User: The target is a DUF86 domain-containing protein from Alphaproteobacteria.

Target sequence: MVRRSHRLRLLDMAAQMAAIEAAVAGRDADALRQDWLLRSAVERGVEVISEASRHLDPALTAAHPEVPWRRVADIGNWMRHAYEQVDPALILAVVTDHFPALAHAVSVMLAQTPED

Starting nanobody, numbered sequentially: QVQLVESGGGLVQAGGSLRLSCAASRRTSGTLDMAWFRQAPGKEREFVAKIEWFDGRTTYGDSVKGRFTISRDKGKNTVYLQMDSLKPEDTAVYYCAALTTLVDGVRVSYYNYWGQGTQVTVSS

Co-folded model of the target and the binder:
């Protein structure tokens, strides 16, 4: 049974995106391949974002079609259960190509989701 | 980099079948979807089918739905297109393509890697 508020889910996503962006700044996919600790931390952060996104109100996510919500929800499952390891290049592309739109959508949703 | 090589094209009579193969040169590093597109002379490249690499979920263009089947063998880094009940309108160069971002769609511009194509000709 999930007991966290919708707002807490959005805050978790925002915090993880900011931390991941800072951690990978200036780095390429080879840096992630060679640094197991960095790669593991980024993968865990993406998993947290992915899981939180599954608990968002569908009406709110539908207002932001620029975010591939289905794919965001799926990537955490791929990381947990994939037979083959998810390539660091894909992980980095998610950060560089998709976090800007996702972070914007989350900020709009936070503005629409008042505190208790 | 991913290199894609198509095979299995040829000449077939209407109502016949062909099976196309697309081999990737390496494990699908960064690849999320594999797809087939086709281009008839004088026409724009059109979506035929895609398979989501991790989940095996498939999507088909309306003109081929029910006649074509896409599949993959992850161990061989290969995607297949089984084409049944072929029509002269299916005559085209068929291209294998790979998508390496989270974009969820079927537009030509979304696909990052392309093979050189294989000719399929369906005679009446």
């Amino acid at each position: 049974m999930v007991r966290r508020s919708h707002r807490l889910r959005l805050l978790d996503m925002a915090a993880q995106m900011a931390a991941i962006e800072a951690a990978v700044a200036g780095r390429d996919a080879d840096a992630l391949r060679q640094d197991w600790l960095l790669r593991s931390a980024v993968e865990r952060g993406v998993e947290v974002i992915s899981e939180a996104s599954r608990h968002l109100d569908p009406a709110l996510t539908a207002a932001h079609p620029e975010v591939p919500w289905r794919r965001v929800a799926d990537i955490g499952n791929w990381m947990r259960h994939a037979y083959e390891q998810v390539d660091p290049a894909l992980i980095l592309a998610v950060v560089t190509d998709h976090f800007p739109a996702l972070a914007h959508a989350v900020s709009v949703m936070l503005a629409q989701t008042p505190e208790d | 980099q991913v290199q894609l090589v198509e095979s299995g094209g040829g000449l077939v009579q209407a109502g016949g079948s062909l099976r196309l193969s697309c081999a990737a040169s390496r494990r699908t590093s960064g690849t999320l979807d594999m797809a087939w597109f086709r281009q008839a002379p004088g026409k724009e490249r059109e979506f035929v089918a895609k398979i989501e690499w991790f989940d095996g979920r498939t999507t088909y263009g309306d003109s081929v739905k029910g006649r074509f089947t896409i599949s993959r063998d992850k161990g061989k880094n290969t995607v297949y297109l089984q084409m049944d009940s072929l029509k002269p309108e299916d005559t085209a160069v068929y291209y294998c393509a790979a998508l390496t971002t989270l974009v969820d769609g079927v537009r030509v511009s979304y696909y990052n890697y392309w093979g050189q194509g294989t000719q399929v000709t369906v005679s009446s």

Expert: All structures and effects here are computed, and none is measured by experiment.

User: What does S29R/R57L do to the nanobody in the first step?

Expert: Predicted affinity decreases sharply, and no reliable complex emerges. In the parent sequence, S29 in CDR1 hydrogen bonds to target D87, while R57 in CDR2 lies near the like-charged target R70. Easing that repulsion sounds helpful, but the two effects cannot be separated. Both replacements are dropped.

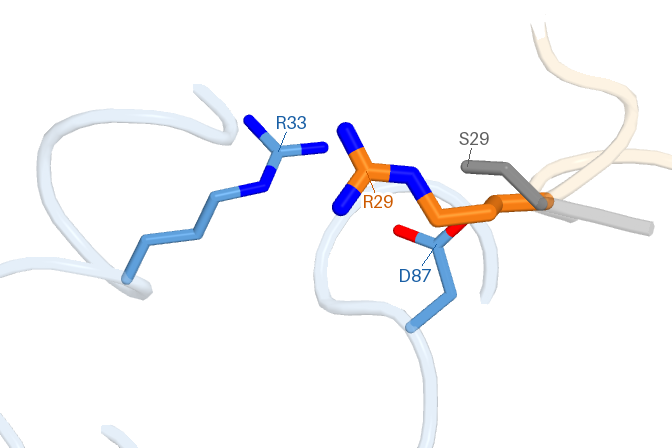
S29R near target R33 and D87, with the old side chain gray, the new one orange and target residues blue. Here and below, any dashes link polar atoms that lie close in one sampled model; the text goes by what most predictions agree on, which may be fewer bonds.

User: What about V103Y in CDR3?

Expert: It is computed to be favorable and joins the parent sequence. Tyrosine keeps valine's backbone hydrogen bond to target R71 and also rests against target H98, while binder L102 gains contact with target V72. The larger ring probably covers surface that valine cannot reach.

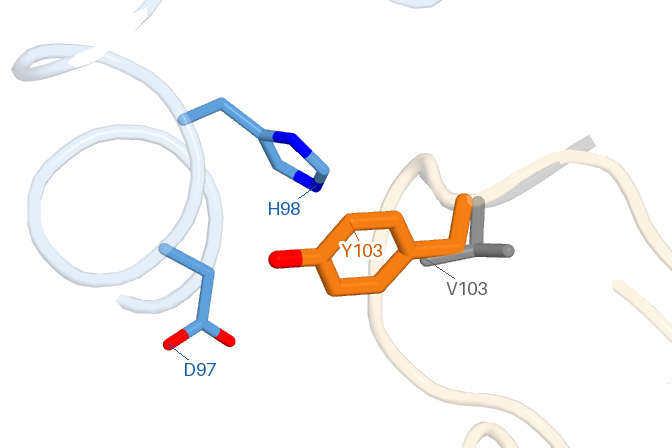
V103Y beside target D97 and H98.

User: And S29T/W53Y/T100S/L102Y?

Expert: Computed binding goes down steeply, with no dependable pose, so the parent sequence stays. Binder W53 and T100 only graze the target, whereas S29 bonds to target D87 and L102 nestles among target R71, V72, V94 and H98. Tyrosine may be too bulky for that site, though any of the four could contribute.

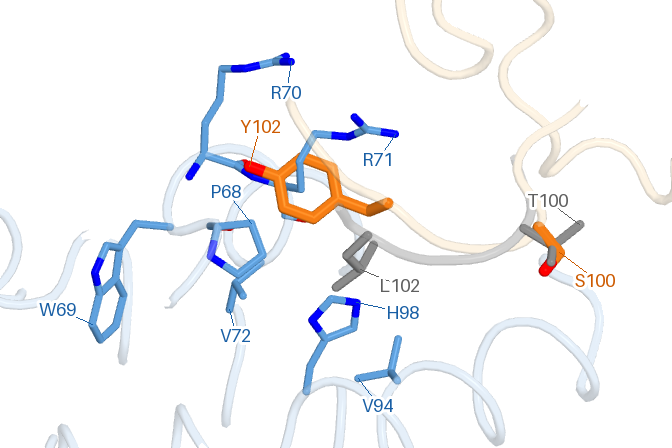
L102Y and T100S overlaid on the parent's pose, with target residues including R71, V72, V94 and H98.

User: How does F54Y/T101N/L102K/D104E fare?

Expert: The predicted effect is strongly negative, the placement is uncertain, and the set is discarded. Binder F54 normally lies against target W78 and E84, T101 meets target D97, and D104 forms salt bridges with target R70 and R71. Lysine at 102 would bring positive charge to a partly nonpolar site beside target R71, one plausible cause among several.

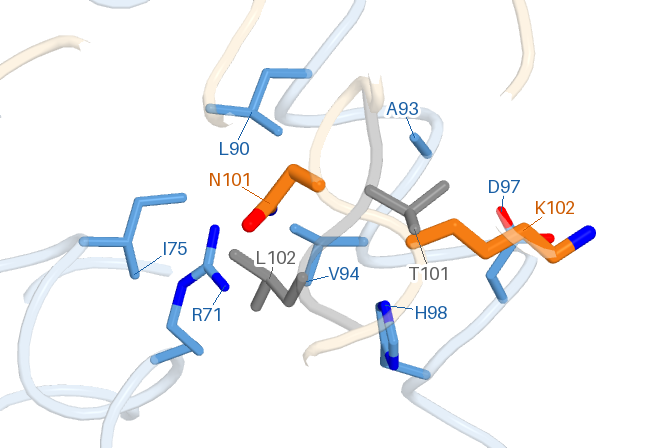
L102K and T101N overlaid on the parent's pose, near target R71, V94, D97 and H98.

User: What happens with T28N/F54W?

Expert: Predicted affinity increases, and both replacements carry forward. Binder position 28 has no lasting target contact either way. At 54, tryptophan keeps target W78 and trades E84 for N77, so its broader ring may fit better, although it is not tested alone. CDR1 contacts shift too: R27 reaches target E84, S29 loses target D87, and L32 loses target R71.

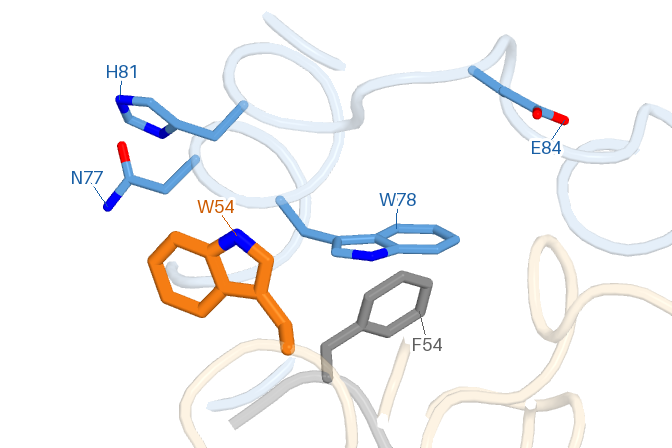
F54W among target N77, W78, H81 and E84.

User: Next is L32N/R57Y/T101D/D104V.

Expert: This set is far inferior by the score, yields no trustworthy pose and is rejected. Binder L32 gives up a nonpolar side chain against target W78 and L90, and R57 no longer supplies arginine beside target R70. Valine at 104 cannot form salt bridges with target R70 and R71, and aspartate at 101 might repel target D97. Their individual costs are unknown.

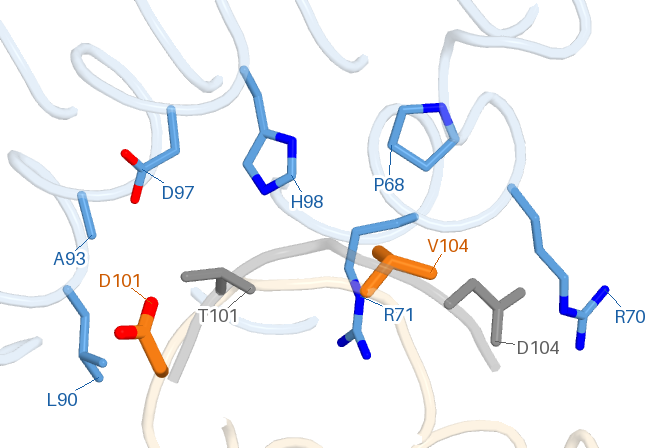
D104V and T101D near target R70, R71 and D97.

User: What about T101V alone?

Expert: It is computed to be highly unfavorable, so threonine stays. Threonine only brushes target R71, L90, A93, D97 and H98. Valine settles against A93, but binder R27 loses target E84 and binder L32 loses target L90. Since the two side chains are similar in size, the hydroxyl may matter, though the contacts do not show how.

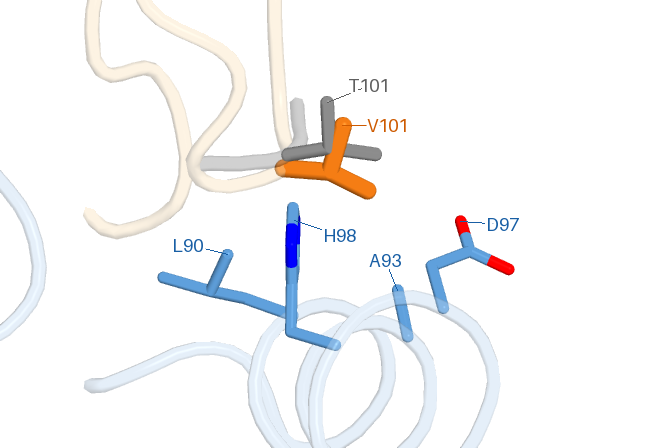
T101V beside target L90, A93, D97 and H98.

User: And S29H/W54S/L99D/D104E?

Expert: Computed binding goes down markedly, without a credible complex, and nothing is kept. Binder S29 and L99 make only glancing contacts here. Serine at 54 removes the ring lying on target N77 and W78, while glutamate at 104 lengthens the acid paired with target R70 and R71. Either could hurt, but neither is isolated.

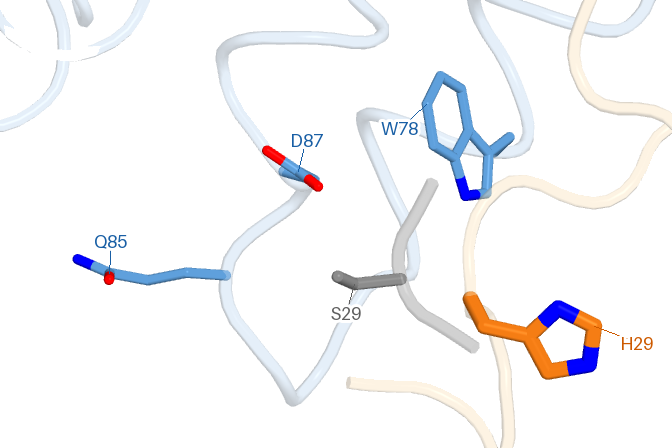
S29H near target W78, Q85 and D87.

User: What does S29N/G30L/L32M/T101S do?

Expert: The predicted effect is positive, and all four enter the parent sequence. Where serine only skims the target, N29 hydrogen bonds to the backbone of target Q85 and pairs backbone to backbone with target D87. Binder L30 presses on D87, which glycine hardly reaches. Flexible M32 keeps target W78 and L90 and adds R71, while S101 retains a hydroxyl and the same light contacts. Binder R26 also nears the like-charged target R33. A closer CDR1 fit probably explains the gain, but credit belongs to the group.

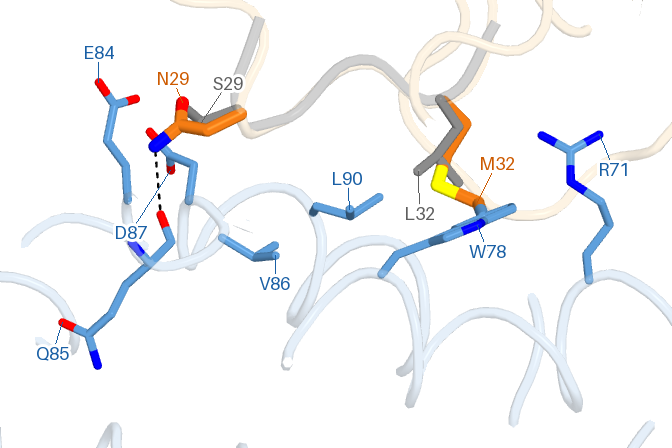
S29N and L32M with target R71, W78, Q85, D87 and L90.

User: How about R26Y/M32F/S101A/L102E?

Expert: Predicted affinity decreases greatly and the pose is unresolved, leaving the parent sequence unchanged. Tyrosine cannot keep binder R26's salt bridge to target D87, phenylalanine is stiffer than M32, and alanine lacks the hydroxyl of S101. Glutamate at 102 would put charge against target V72, I75 and V94. The loss could have several sources.

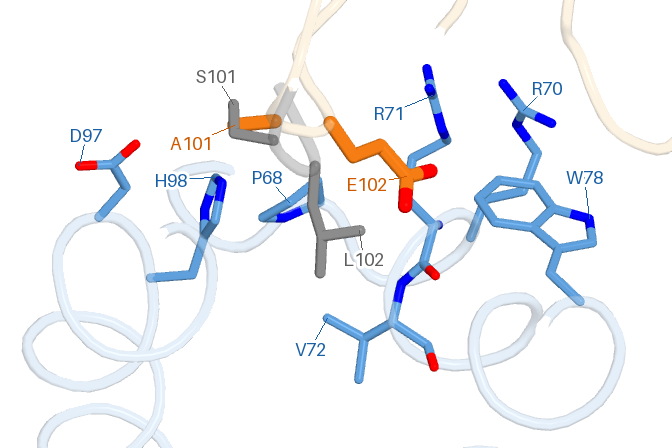
L102E and S101A overlaid on the parent's pose, near target R71, V72, D97 and H98.

User: What is the effect of T31S?

Expert: The variant is superior by the score and becomes the parent sequence. Threonine has no persistent target contact, and serine merely grazes target W78. Meanwhile, binder L102 gains a backbone hydrogen bond to target R71, and binder Y103 loses side contact with target D97. The benefit may be indirect, through the way the loops settle.

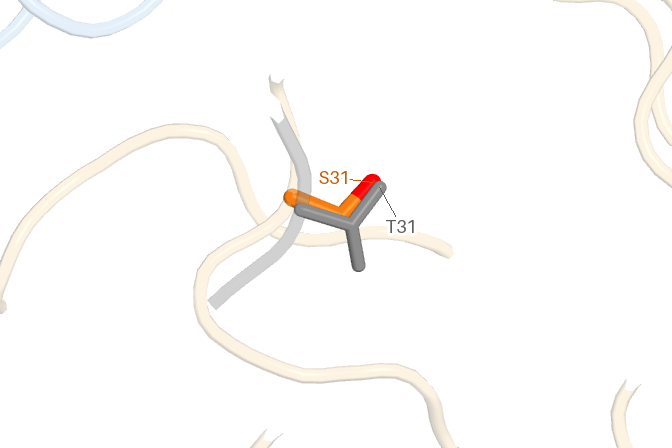
T31S, with no target residue close enough to be drawn.

User: And T100L?

Expert: Predicted affinity is essentially unchanged, so threonine is retained. Binder T100 rests on target L90, whereas leucine only brushes L90, A93 and D97. The extra nonpolar bulk apparently finds nothing to fill.

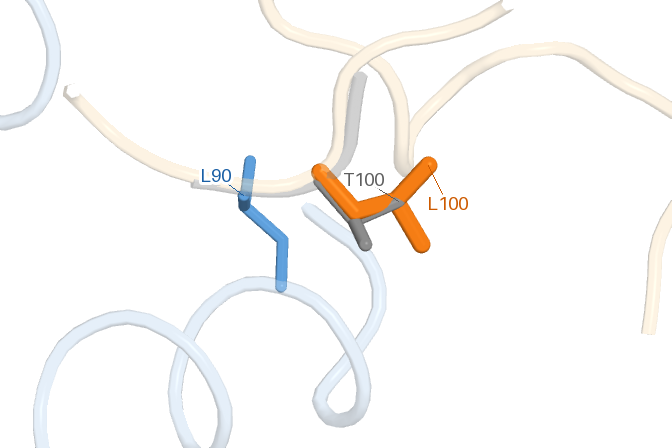
T100L next to target L90.

User: What happens with M32L/Y103V?

Expert: Computed binding goes down substantially, and both reversions are rejected. Binder L32 keeps target W78 and L90 but loses R71. Binder V103 keeps its backbone bond to R71 but loses tyrosine's contact with target H98 and hydrogen bond to the target D97 backbone. Salt bridges from binder R27 to target E84 and binder E52 to R71 vanish, although binder D104 gains one with R71. Given the earlier V103Y result, losing tyrosine probably contributes.

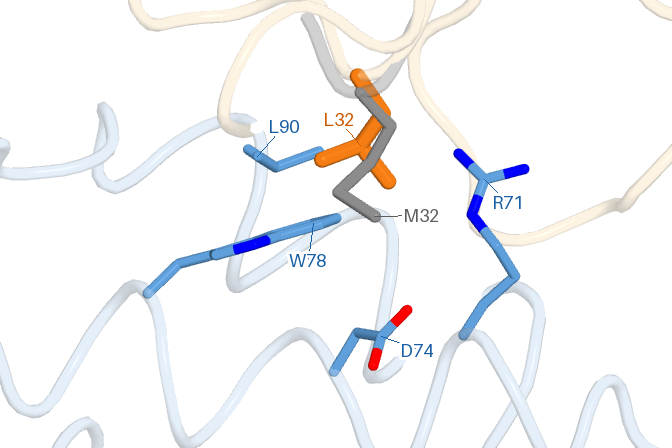
M32L among target R71, D74, W78 and L90.

User: What about S31T/D33Y/W54L/Y103L?

Expert: The predicted effect is severely negative, with no convincing pose, so none is adopted. Tyrosine cannot replace binder D33's salt bridge to target R71. The leucines remove the rings that meet target N77, W78 and H98, and S31T undoes an earlier gain. Each is a possible cause.

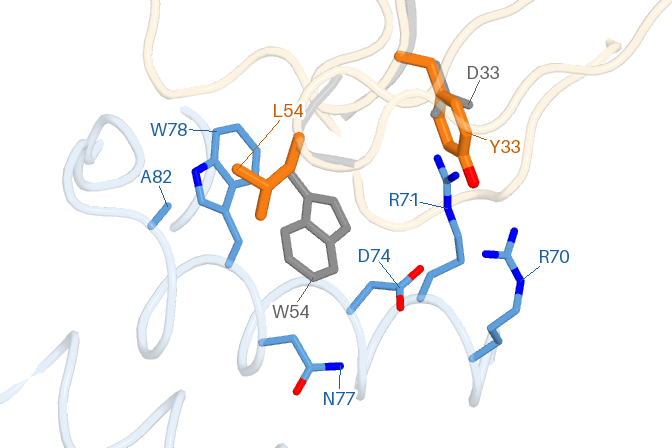
W54L and D33Y overlaid on the parent's pose, near target R71, N77 and W78.

User: How does K50Y in CDR2 fare?

Expert: It is computed to be very unfavorable, and lysine stays. Binder K50 sits near the like-charged target R70 and R71, while tyrosine makes no stable target contact. Binder Y103 regains contact with target D97, but M32 loses target R71 and L90, and L102 loses its backbone bond to R71. Lysine may help organize the nearby binder acids, or tyrosine may crowd the loops.

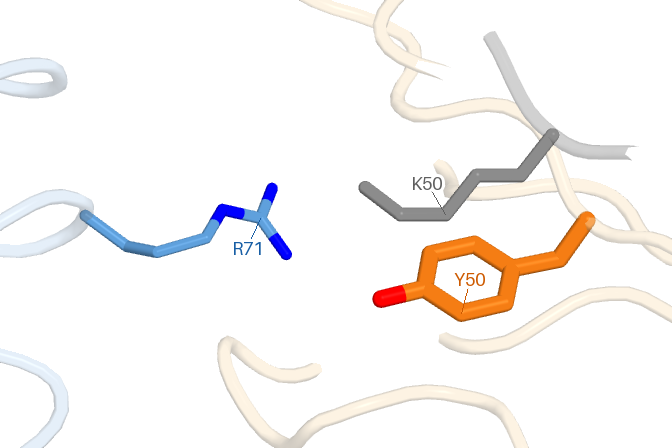
K50Y near target R71.

User: And N29S/D33E/W54F/Y103V?

Expert: This combination is much inferior by the score, gives no reliable placement and is set aside. It takes away binder N29, which bonds to the target Q85 and D87 backbone, shrinks the side chains facing target W78 and H98, and lengthens the acid paired with target R71. Three replacements reverse parts of earlier gains, so the losses may add up.

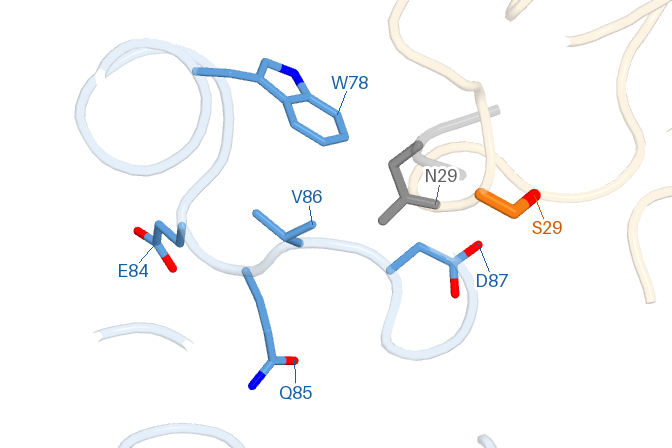
N29S beside target E84, Q85, V86 and D87.

User: What does R27V/M32I/S101R/Y103F do?

Expert: Predicted affinity decreases by a wide margin, and the parent sequence stands. Binder V27 loses the salt bridge to target E84, I32 loses target W78, and F103 keeps target H98 but neither of tyrosine's hydrogen bonds. Target R71 also loses its bonds to binder E52 and L102. The gains apparently cannot compensate: salt bridges from binder R101 to target D97 and binder D104 to R71, plus binder L30 contacts with target A89 and L90.

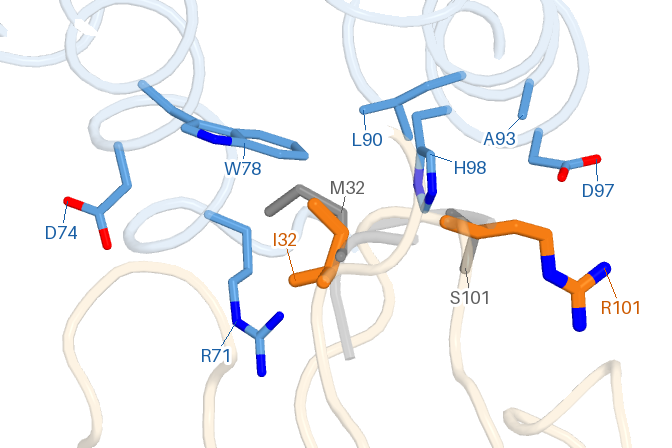
M32I and S101R with target R71, W78, L90 and D97.

User: Which design is best overall?

Expert: The one carrying T28N/S29N/G30L/T31S/L32M/F54W/T101S/V103Y. Its predicted affinity is far above the start's, and its interface is modelled with confidence.

Its sequence: QVQLVESGGGLVQAGGSLRLSCAASRRNNLSMDMAWFRQAPGKEREFVAKIEWWDGRTTYGDSVKGRFTISRDKGKNTVYLQMDSLKPEDTAVYYCAALTSLYDGVRVSYYNYWGQGTQVTVSS

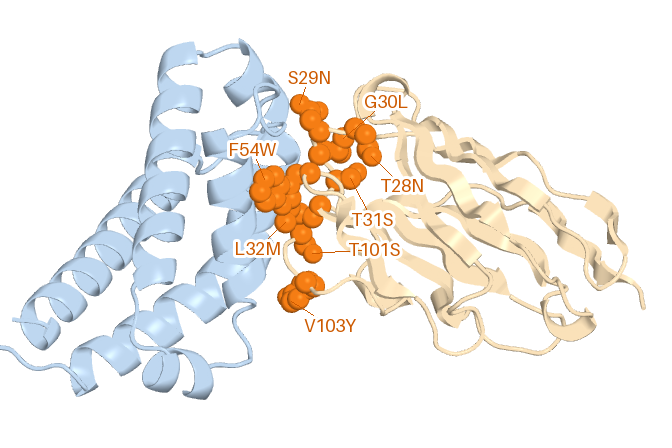
The final complex, with the target pale blue, the binder pale orange and side chains that differ from the start as orange spheres.

User: What does this target want from a binder?

Expert: The predictions favor surrounding target R71 with acids at binder 33 and 52, methionine at 32, and backbone hydrogen bonds from 102 and 103. They favor leucine at 102 against target V72, I75 and V94, tyrosine at 103 for target D97 and H98, and tryptophan at 54 on target N77 and W78. Along the target loop from E84 to D87, the best design uses arginines at 26 and 27, asparagine at 29 and leucine at 30. Serine suits 31, and a small hydroxyl side chain suits 101.

The clearest replacements to avoid are T101V and K50Y, even though one adds a contact and the other removes an apparent repulsion. Charge or extra bulk at 102, and loss of the rings at 54 and 103, also look unfavorable, though that evidence comes mostly from combined replacements.